# Editing a nanobody against a thiol:disulfide interchange protein

The starting design is a nanobody (VHH) modelled against a thiol:disulfide interchange protein from Pseudomonadota. All structures and binding outcomes here are computed predictions, not laboratory measurements.

Target sequence: MRKILTSFLMLLFVSPVFAAPKFTQDVNYFALSKAQPTVTGNKIEVRELFWYGCPHCYRMEPLFEKWLSNKPANVEFIRTPAVLRNSWAFDARVYYTFKELNLVDKLHRPFFDSIHKERKRIRNAEQLADFAAEHGIDRQAVLDAFNSFSVDSNTRRARVLSENYETNGVPTVIIGGKYRSSAASAGSYVKLIEIIDFLVKKVASETK

Starting nanobody: EVQLVESGGGLVQAGGSLRLSCVASGIDVGINVMAWYRQPPGNERDWVATIYEDFLDYADSVKGRFTVSRDNAKNTLYLQMNSLEPEDTATYYCWDFQEDIWGQGTLVTVSS

In silico complex, binder last:
């Protein structure tokens, strides 16, 4: 008696297992109630809302600098000074003075350092001109830019932008004019950088 | 009108504790960047601690010994000072970053 062993080959269909998203909408990031226009053409806009007086924004700066050194080619980065209170307006005006003069790369970090490392308070145009002069910038150029229509207009618009982006704290990031996150909702400064990359990929997939 | 009024200073033995208070009016300690500074006799004003929302930071010389806190209902900033040393002898000031307003100061003397 020969026993015939029939091997039954069972075909297993392996369904793809989708990992849960690293970040959750309405927990780590939030869709804006009204999507905002971007100013970056075909690139995905990454917008930082910040305040020079904010210690969290200061701690965040080295992480943004590192992220920018490896910024994806399909991304454009924009800084916007937030004005959540009237007392923030002066610091927003400082940022736009630097921007008007093409001095953001030179003076942005030194101005943060003046507050959080040097423990100084620059409160008026003359003190800002003195600060800039320590960095080799002409005092009168600073005074003229600080008092210019362009800087005044941009400073007033920062209030409107803070509202339109639904900003309730800083640092806040807006991705593609559509999604908002913060260090608090992302869970840490490092996680805020990671969620930027996550949301850039999410927005890229939505525009294809 | 913005005003900051410190209290709670006095003479204390080394190793002792004091709690300083800063009562504010015209600003909100719960939403402003608030700090403690101190001025040792014959020296410049030195930064001690900063509080802003959930952010806390301390000078290295006081870290682990001093705690800054606030009571938003009383609009009051506190500095709890433990394990006091003679080097902590100074006039202590509270400061509001947004308005750039100082209190009058409160003297702390730590005897050896």
């Amino acid at each position: 008696m020969r026993k015939i062993l029939t091997s039954f080959l069972m075909l297993l269909f392996v369904s793809p297992v989708f990992a849960a998203p690293k970040f959750t909408q309405d927990v780590n990031y939030f869709a804006l109630s009204k999507a905002q226009p971007t100013v970056t053409g075909n690139k995905i806009e990454v917008r930082e809302l910040f305040w020079y007086g904010c210690p969290h924004c200061y701690r965040m700066e080295p992480l943004f600098e590192k992220w920018l050194s490896n910024k994806p080619a399909n991304v454009e980065f924009i800084r916007t000074p937030a004005v959540l209170r009237n007392s923030w307006a002066f610091d927003a005006r400082v940022y736009y003075t630097f921007k008007e003069l093409n001095l953001v790369d030179k003076l942005h970090r030194p101005f943060f350092d003046s507050i959080h490392k040097e423990r100084k308070r620059i409160r008026n145009a003359e003190q800002l001109a003195d600060f800039a002069a320590e960095h080799g910038i002409d005092r009168q150029a600073v005074l003229d830019a600080f008092n210019s229509f362009s800087v005044d207009s941009n400073t007033r618009r920062a209030r409107v932008l803070s509202e339109n982006y639904e900003t309730n704290g800083v640092p806040t990031v807006i991705i593609g004019g559509k999604y908002r996150s913060s260090a608090a909702s992302a869970g840490s400064y490092v996680k805020l950088i990671e969620i930027i990359d996550f949301l850039v990929k999410k927005v890229a997939s939505e525009t294809k | 009108e913005v005003q900051l009024v410190e209290s709670g200073g006095g003479l204390v033995q080394a190793g002792g504790s004091l709690r300083l208070s800063c009562v504010a009016s015209g600003i909100d300690v719960g939403i402003n960047v608030m700090a403690w500074y101190r001025q040792p006799p014959g020296n410049e004003r030195d930064w001690v601690a900063t509080i802003y929302e959930d952010f806390l930071d301390y000078a290295d010389s006081v870290k682990g010994r001093f705690t800054v806190s606030r009571d938003n209902a009383k609009n009051t900033l506190y500095l709890q000072m433990n394990s006091l040393e003679p080097e902590d002898t100074a006039t202590y000031y509270c400061w509001d970053f947004q308005e750039d307003i100082w209190g009058q100061g409160t003297l702390v003397t730590v005897s050896s």

Residues are numbered sequentially along each chain, not by an antibody scheme.

The nanobody sits on a patch of loops and helices rich in arginine. In its CDR1 loop, Ile31 rests against target Arg85 and Val33 against target Trp51. In CDR2, Tyr52 and Phe55 flank target Pro55, Asp54 hydrogen-bonds to target His56, and Asp57 forms salt bridges with target Arg59 and Arg119. Framework Trp47 also meets that Arg119. CDR3 places Phe97 among target Trp51, Gly53, Ile115 and Arg121, while its Trp95, Gln98, Glu99 and Asp100 reach across target Trp51, Ser87, Arg121 and Arg123.

Each round edits the current lead, initially this design, and is compared with it.

## Round 1: Tyr52His

With Tyr52His in CDR2, the design is expected to be a much weaker binder, and the edit is dropped. Tyrosine lies against target Trp51 and Pro55, whereas histidine reaches only the proline. The smaller, more polar ring probably covers this hydrophobic surface poorly.

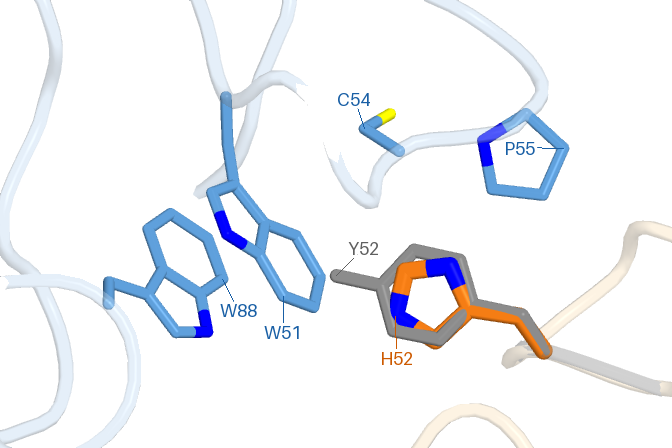
Tyr52His near target Trp51, Cys54, Pro55 and Trp88, with the old side chain gray, the new one orange and target residues blue. Here and below, any dashes link polar atoms that lie close in one sampled model; the description keeps to bonds found in a majority of the models.

## Round 2: Phe55Leu

Phe55Leu, also in CDR2, is expected to give a far weaker binder and is discarded. Leucine still touches target Pro55, His56 and Arg59, and binder Tyr52 gains contact with that histidine, so the contacts alone do not explain the loss. A flat aromatic face may fit these neighbors better than a branched chain.

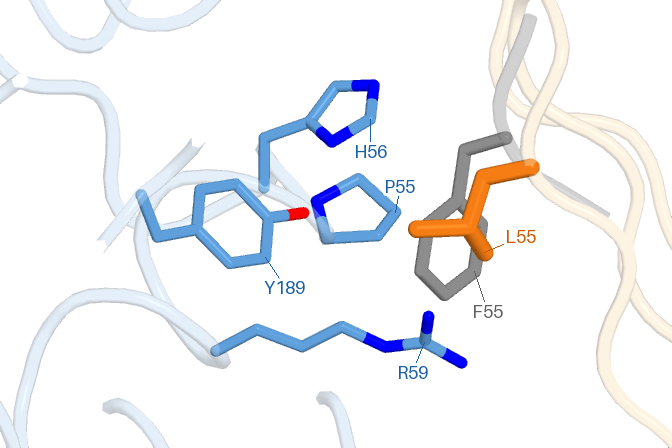
Phe55Leu beside target Pro55, His56, Arg59 and Tyr189.

## Round 3: Tyr52Asn + Asp100Leu

Tyr52Asn + Asp100Leu is expected to be a much weaker binder, so the lead stands. The model cannot place this variant reliably. The edits remove the CDR2 ring beside target Trp51 and Pro55 and the CDR3 charge paired with target Arg123; either loss could be responsible.

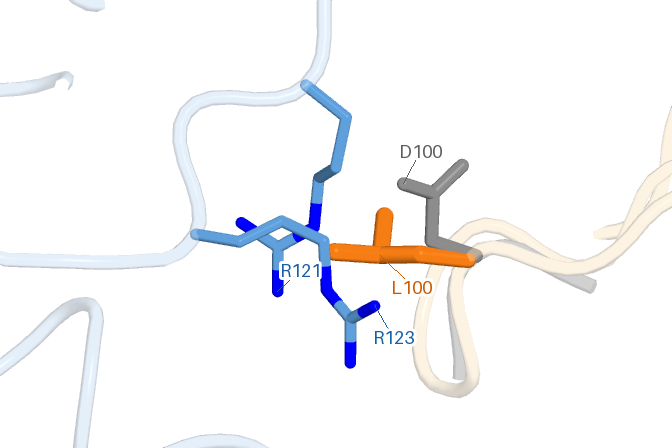
Asp100Leu with target Arg121 and Arg123, the variant laid onto the earlier design's pose.

## Round 4: Gln98Asp

Gln98Asp in CDR3 is expected to leave binding about the same and is not adopted. Aspartate stays against target Trp51 and trades contact with target Ser87 for a hydrogen bond to target Trp88. Meanwhile, binder Asp57 loses its salt bridge to target Arg59. These gains and losses may cancel.

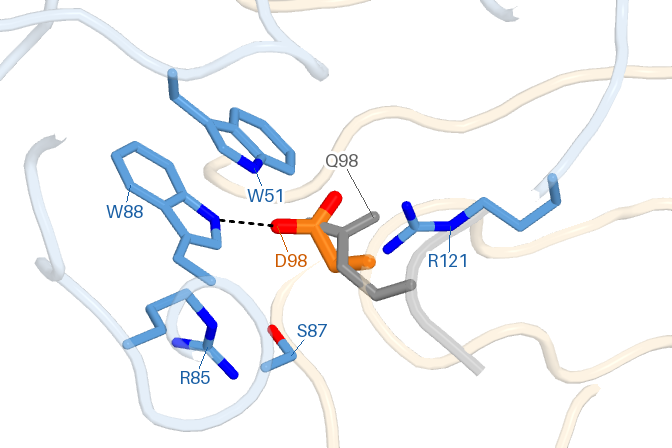
Gln98Asp among target Trp51, Arg85, Ser87, Trp88 and Arg121.

## Round 5: Phe97Ala + Gln98Asn

The CDR3 pair Phe97Ala + Gln98Asn is expected to make a far weaker binder and is set aside. No dependable pose emerges. Alanine could not fill the space phenylalanine occupies among target Trp51, Gly53, Ile115 and Arg121, which makes it the likelier cause, though neither edit is tested alone.

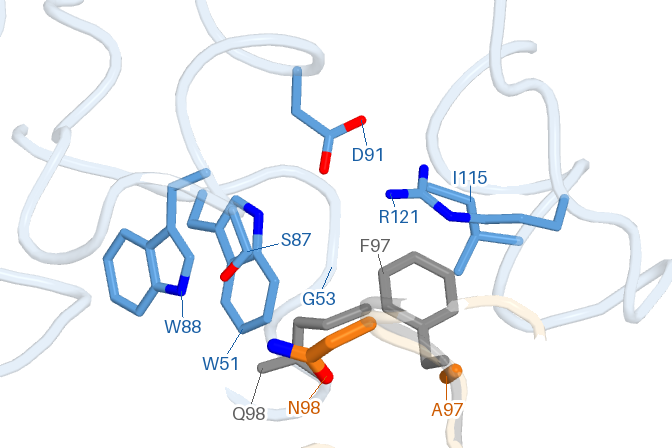
Phe97Ala + Gln98Asn laid onto the earlier design's pose, with target Trp51, Gly53, Ser87, Trp88, Asp91, Ile115 and Arg121.

## Round 6: Ile31Leu

With Ile31Leu in CDR1, the design is expected to be a stronger binder and becomes the current lead. Both side chains rest on target Arg85, so no new contact accounts for the gain. Leucine branches farther from the backbone and may sit more comfortably along the arginine's hydrocarbon stem.

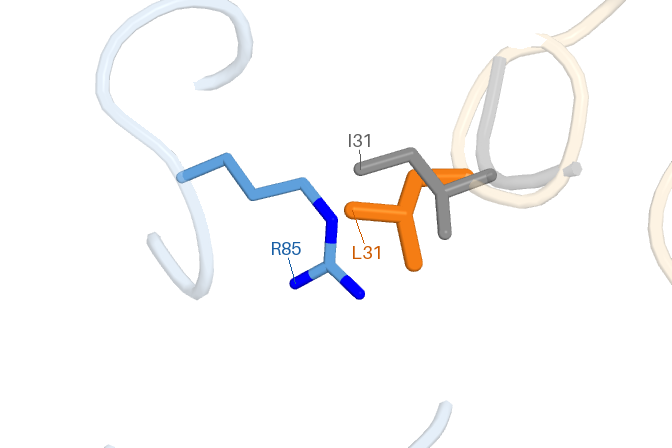
Ile31Leu next to target Arg85.

## Round 7: Leu31Met + Asp54Glu + Trp95Arg

Leu31Met + Asp54Glu + Trp95Arg is expected to be a much weaker binder and goes no further. Its placement is uncertain. Arginine replaces a CDR3 ring lying against target Arg121, plausibly bringing like charges together. The altered side chains facing target Arg85 and His56 could also contribute.

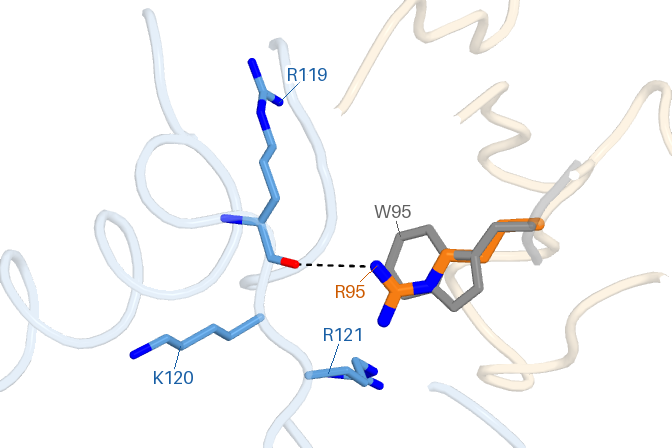
Trp95Arg near target Arg119, Lys120 and Arg121.

## Round 8: Leu31Met + Phe97Ala + Asp100Thr

A far weaker binder is expected from Leu31Met + Phe97Ala + Asp100Thr, and the lead is unchanged. The model again settles on no convincing arrangement. CDR3 gives up its ring against target Trp51 and its charge opposite target Arg123, and these effects cannot be separated from the CDR1 edit.

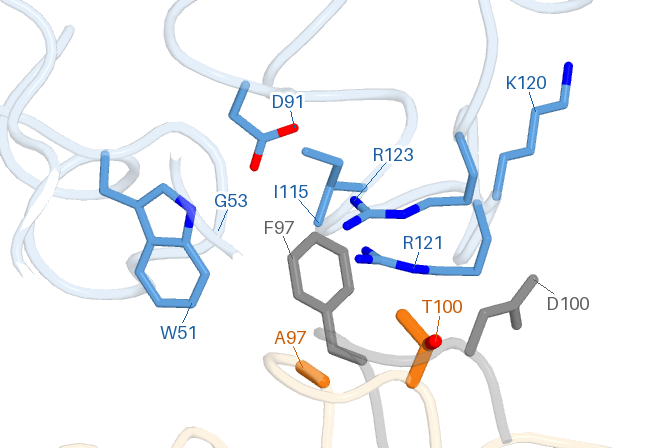
Phe97Ala + Asp100Thr with target Trp51, Gly53, Asp91, Ile115, Lys120, Arg121 and Arg123.

## Round 9: Phe55Val + Phe97Asn + Asp100Gly

Phe55Val + Phe97Asn + Asp100Gly is expected to be a much weaker binder and is rejected. There is no trustworthy pose to inspect. The edits strip away the rings on target Pro55 and Trp51 along with the salt bridge to target Arg123, probably leaving too little to hold the loops in place.

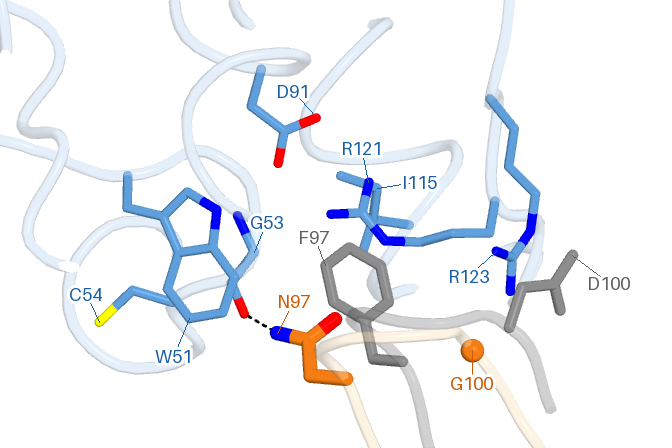
Phe97Asn + Asp100Gly with target Trp51, Gly53, Cys54, Asp91, Ile115, Arg121 and Arg123.

## Round 10: Phe97Trp

Phe97Trp is expected to produce a far weaker binder and is not kept. Tryptophan retains contact with target Trp51, Gly53 and Ile115, but leans on target Arg123 instead of Arg121. Binder Asp100 gains a salt bridge to target Arg121 and stops packing against Arg123, while binder Asp57 loses its bridge to target Arg59. The fused rings may be too bulky here, although the shuffled contacts do not clearly explain so large a loss.

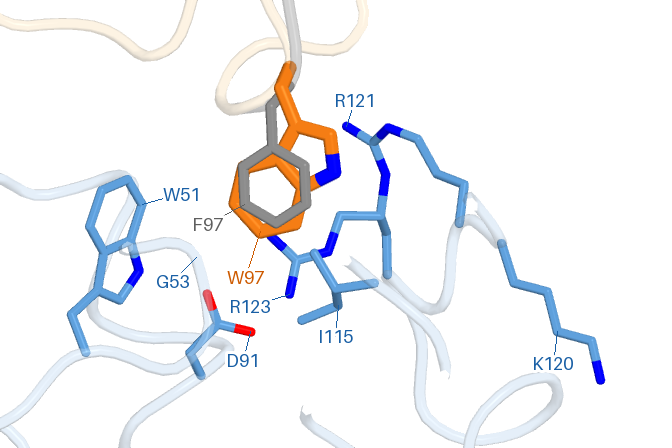
Phe97Trp among target Trp51, Gly53, Asp91, Ile115, Lys120, Arg121 and Arg123.

## Round 11: Asp57Glu + Gln98Asn

Asp57Glu + Gln98Asn is expected to be a stronger binder and takes over as the current lead. Glutamate keeps the salt bridges to target Arg59 and Arg119. Asparagine stays against target Trp51 and Ser87 and adds a hydrogen bond to the serine. That bond may help, as may glutamate's longer reach, but the credit cannot be divided.

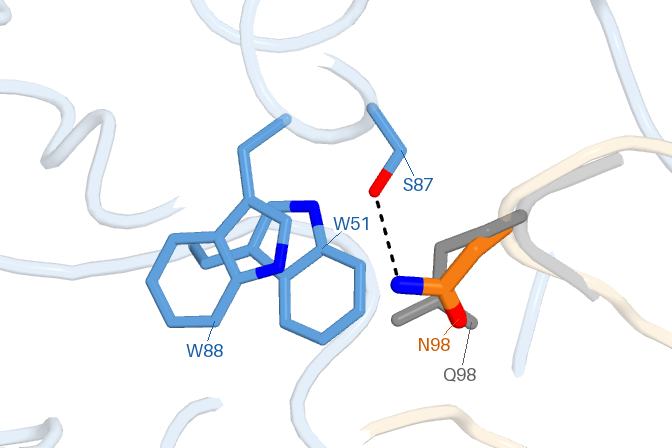
Gln98Asn beside target Trp51, Ser87 and Trp88.

## Round 12: Leu31Ile + Glu57Asp

Restoring the starting residues with Leu31Ile + Glu57Asp is expected to give a weaker binder, so leucine and glutamate stay. Isoleucine still meets target Arg85, while aspartate pairs with target Arg119 but no longer Arg59. The lost bridge may matter, yet round 6 suggests that isoleucine alone could explain the decline.

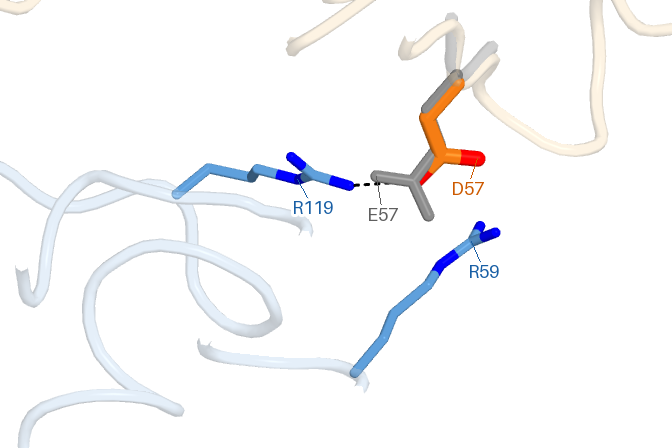
Glu57Asp with target Arg59 and Arg119.

## Round 13: Val33Gln + Phe97Tyr + Glu99Val

With Val33Gln + Phe97Tyr + Glu99Val, the design is expected to be a stronger binder and becomes the current lead. Gln33 exchanges valine's contact with target Trp51 for a hydrogen bond to the backbone of target Gly53. Tyr97 keeps the ring against target Trp51, Gly53 and Ile115 and adds hydrogen bonds to target Asp91 and Arg123. Its backbone hydrogen bond moves from target Arg121 to Arg123, and binder Asp100 gains a salt bridge to target Arg121.

Binder position 99 only grazes target Ser87 before and after. The new polar contacts plausibly drive the gain, though no edit is isolated.

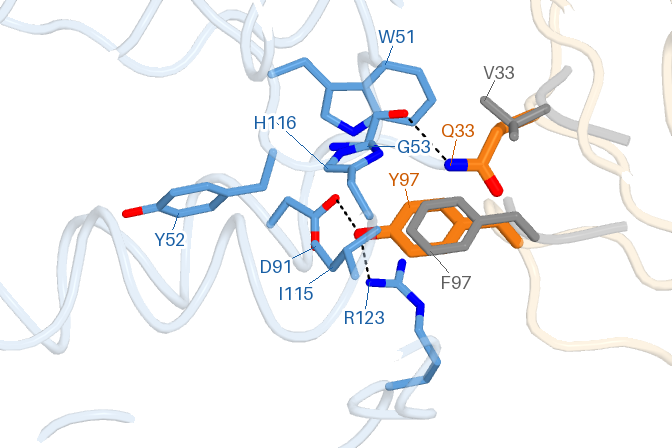
Phe97Tyr + Val33Gln among target Trp51, Tyr52, Gly53, Asp91, Ile115, His116 and Arg123.

## Round 14: Tyr52Phe

Tyr52Phe is expected to be about as strong a binder as the lead, which keeps its tyrosine. Either ring lies against target Trp51, Cys54 and Pro55. Together with round 1, this suggests that the hydrophobic six-membered ring matters here and the hydroxyl adds little.

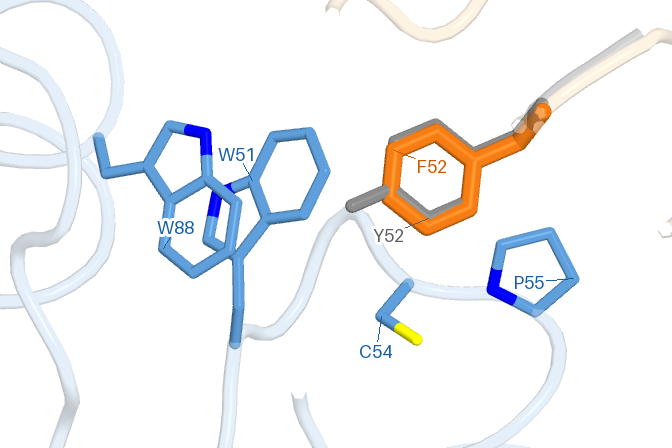
Tyr52Phe near target Trp51, Cys54, Pro55 and Trp88.

## Round 15: Asn32Leu

Asn32Leu in CDR1 is expected to make a much weaker binder and is dropped. Asparagine only brushes target Arg85 and Ser87, and leucine finds no stable partner. Yet the whole pose shifts: binder Tyr97 stops packing against target Asp91 and loses its packing and side-chain hydrogen bond with target Arg123. Asparagine may therefore act indirectly, by supporting the loop's shape.

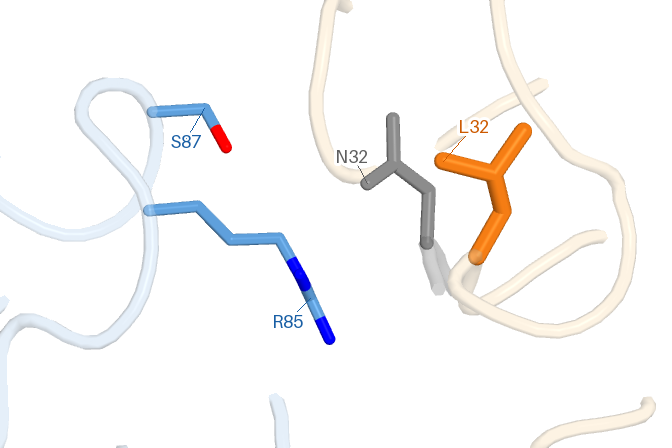
Asn32Leu beside target Arg85 and Ser87.

## Round 16: Phe55Gly + Asp100Ala

A far weaker binder is expected from Phe55Gly + Asp100Ala, leaving the lead in place. The model finds no secure placement. The ring covering target Pro55, His56 and Arg59 is gone, as is the charge paired with target Arg121. Round 2 suggests that losing the ring could be enough.

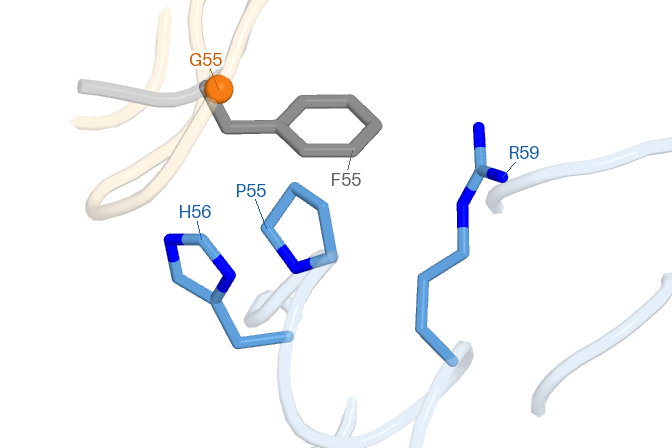
Phe55Gly laid onto the earlier design's pose, with target Pro55, His56 and Arg59.

## Round 17: Tyr52Met + Asp54Gln + Asn98Met

Tyr52Met + Asp54Gln + Asn98Met is expected to be a much weaker binder and is discarded. Its pose is unresolved. The edits replace the ring on target Trp51 and Pro55, neutralize the partner of target His56 and remove the amide bonded to target Ser87. Any of these could contribute.

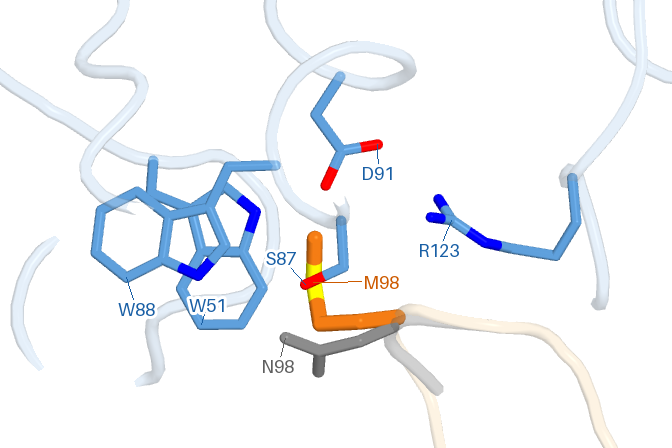
Asn98Met laid onto the earlier design's pose, with target Trp51, Ser87, Trp88, Asp91 and Arg123.

## Round 18: Trp95Glu

Trp95Glu in CDR3 is expected to yield a weaker binder, so tryptophan remains. Glutamate still touches target Arg121 and adds salt bridges to it and to target Arg123. However, binder Tyr97 loses a hydrogen bond to target Arg123, while binder Asn98 leaves target Trp51 and bonds to the backbone of target Ser87 instead of its side chain. The new charge pairs apparently fail to repay the loss of the broad ring and the disturbance to CDR3.

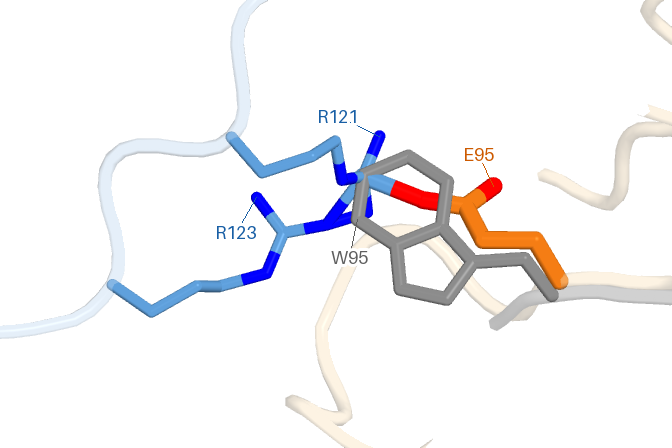
Trp95Glu with target Arg121 and Arg123.

## What this target wants from a binder

The best design overall comes from round 13 and carries Ile31Leu + Val33Gln + Asp57Glu + Phe97Tyr + Gln98Asn + Glu99Val. It is expected to be a much stronger binder than the start, and its interface is modelled with confidence.

Final nanobody: EVQLVESGGGLVQAGGSLRLSCVASGIDVGLNQMAWYRQPPGNERDWVATIYEDFLEYADSVKGRFTVSRDNAKNTLYLQMNSLEPEDTATYYCWDYNVDIWGQGTLVTVSS

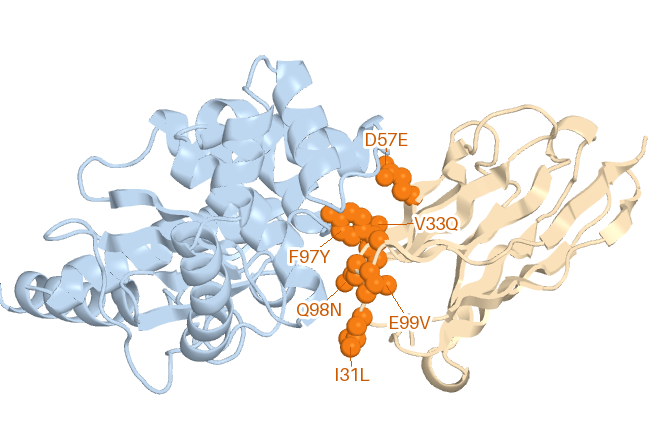
The whole final complex, with the target pale blue, the binder pale orange and side chains that differ from the start as orange spheres.

The predictions favor an aromatic core on the binder: tyrosine or phenylalanine at 52 against target Trp51 and Pro55, phenylalanine at 55 by target His56 and Arg59, and tryptophan at 95 against target Arg121. At 97 they favor a single ring, with tyrosine able to bond to target Asp91 and Arg123.

Around this core, the favored binder has leucine at 31 on target Arg85 and keeps asparagine at 32. Its Gln33, Asp54 and Asn98 hydrogen-bond to target Gly53, His56 and Ser87, respectively. Its acidic Glu57 and Asp100 pair with target Arg119 and Arg121, and its Trp47 and Thr50 also engage that Arg119. Support for the choices at 33, 54, 57, 98 and 100 is less direct, because it rests mostly on combined edits.

The predictions argue against shrinking the binder's aromatic side chains, enlarging position 97 to tryptophan or placing leucine at 32. Even on this arginine-rich surface, they favor keeping the ring at 95 over trading it for extra salt bridges.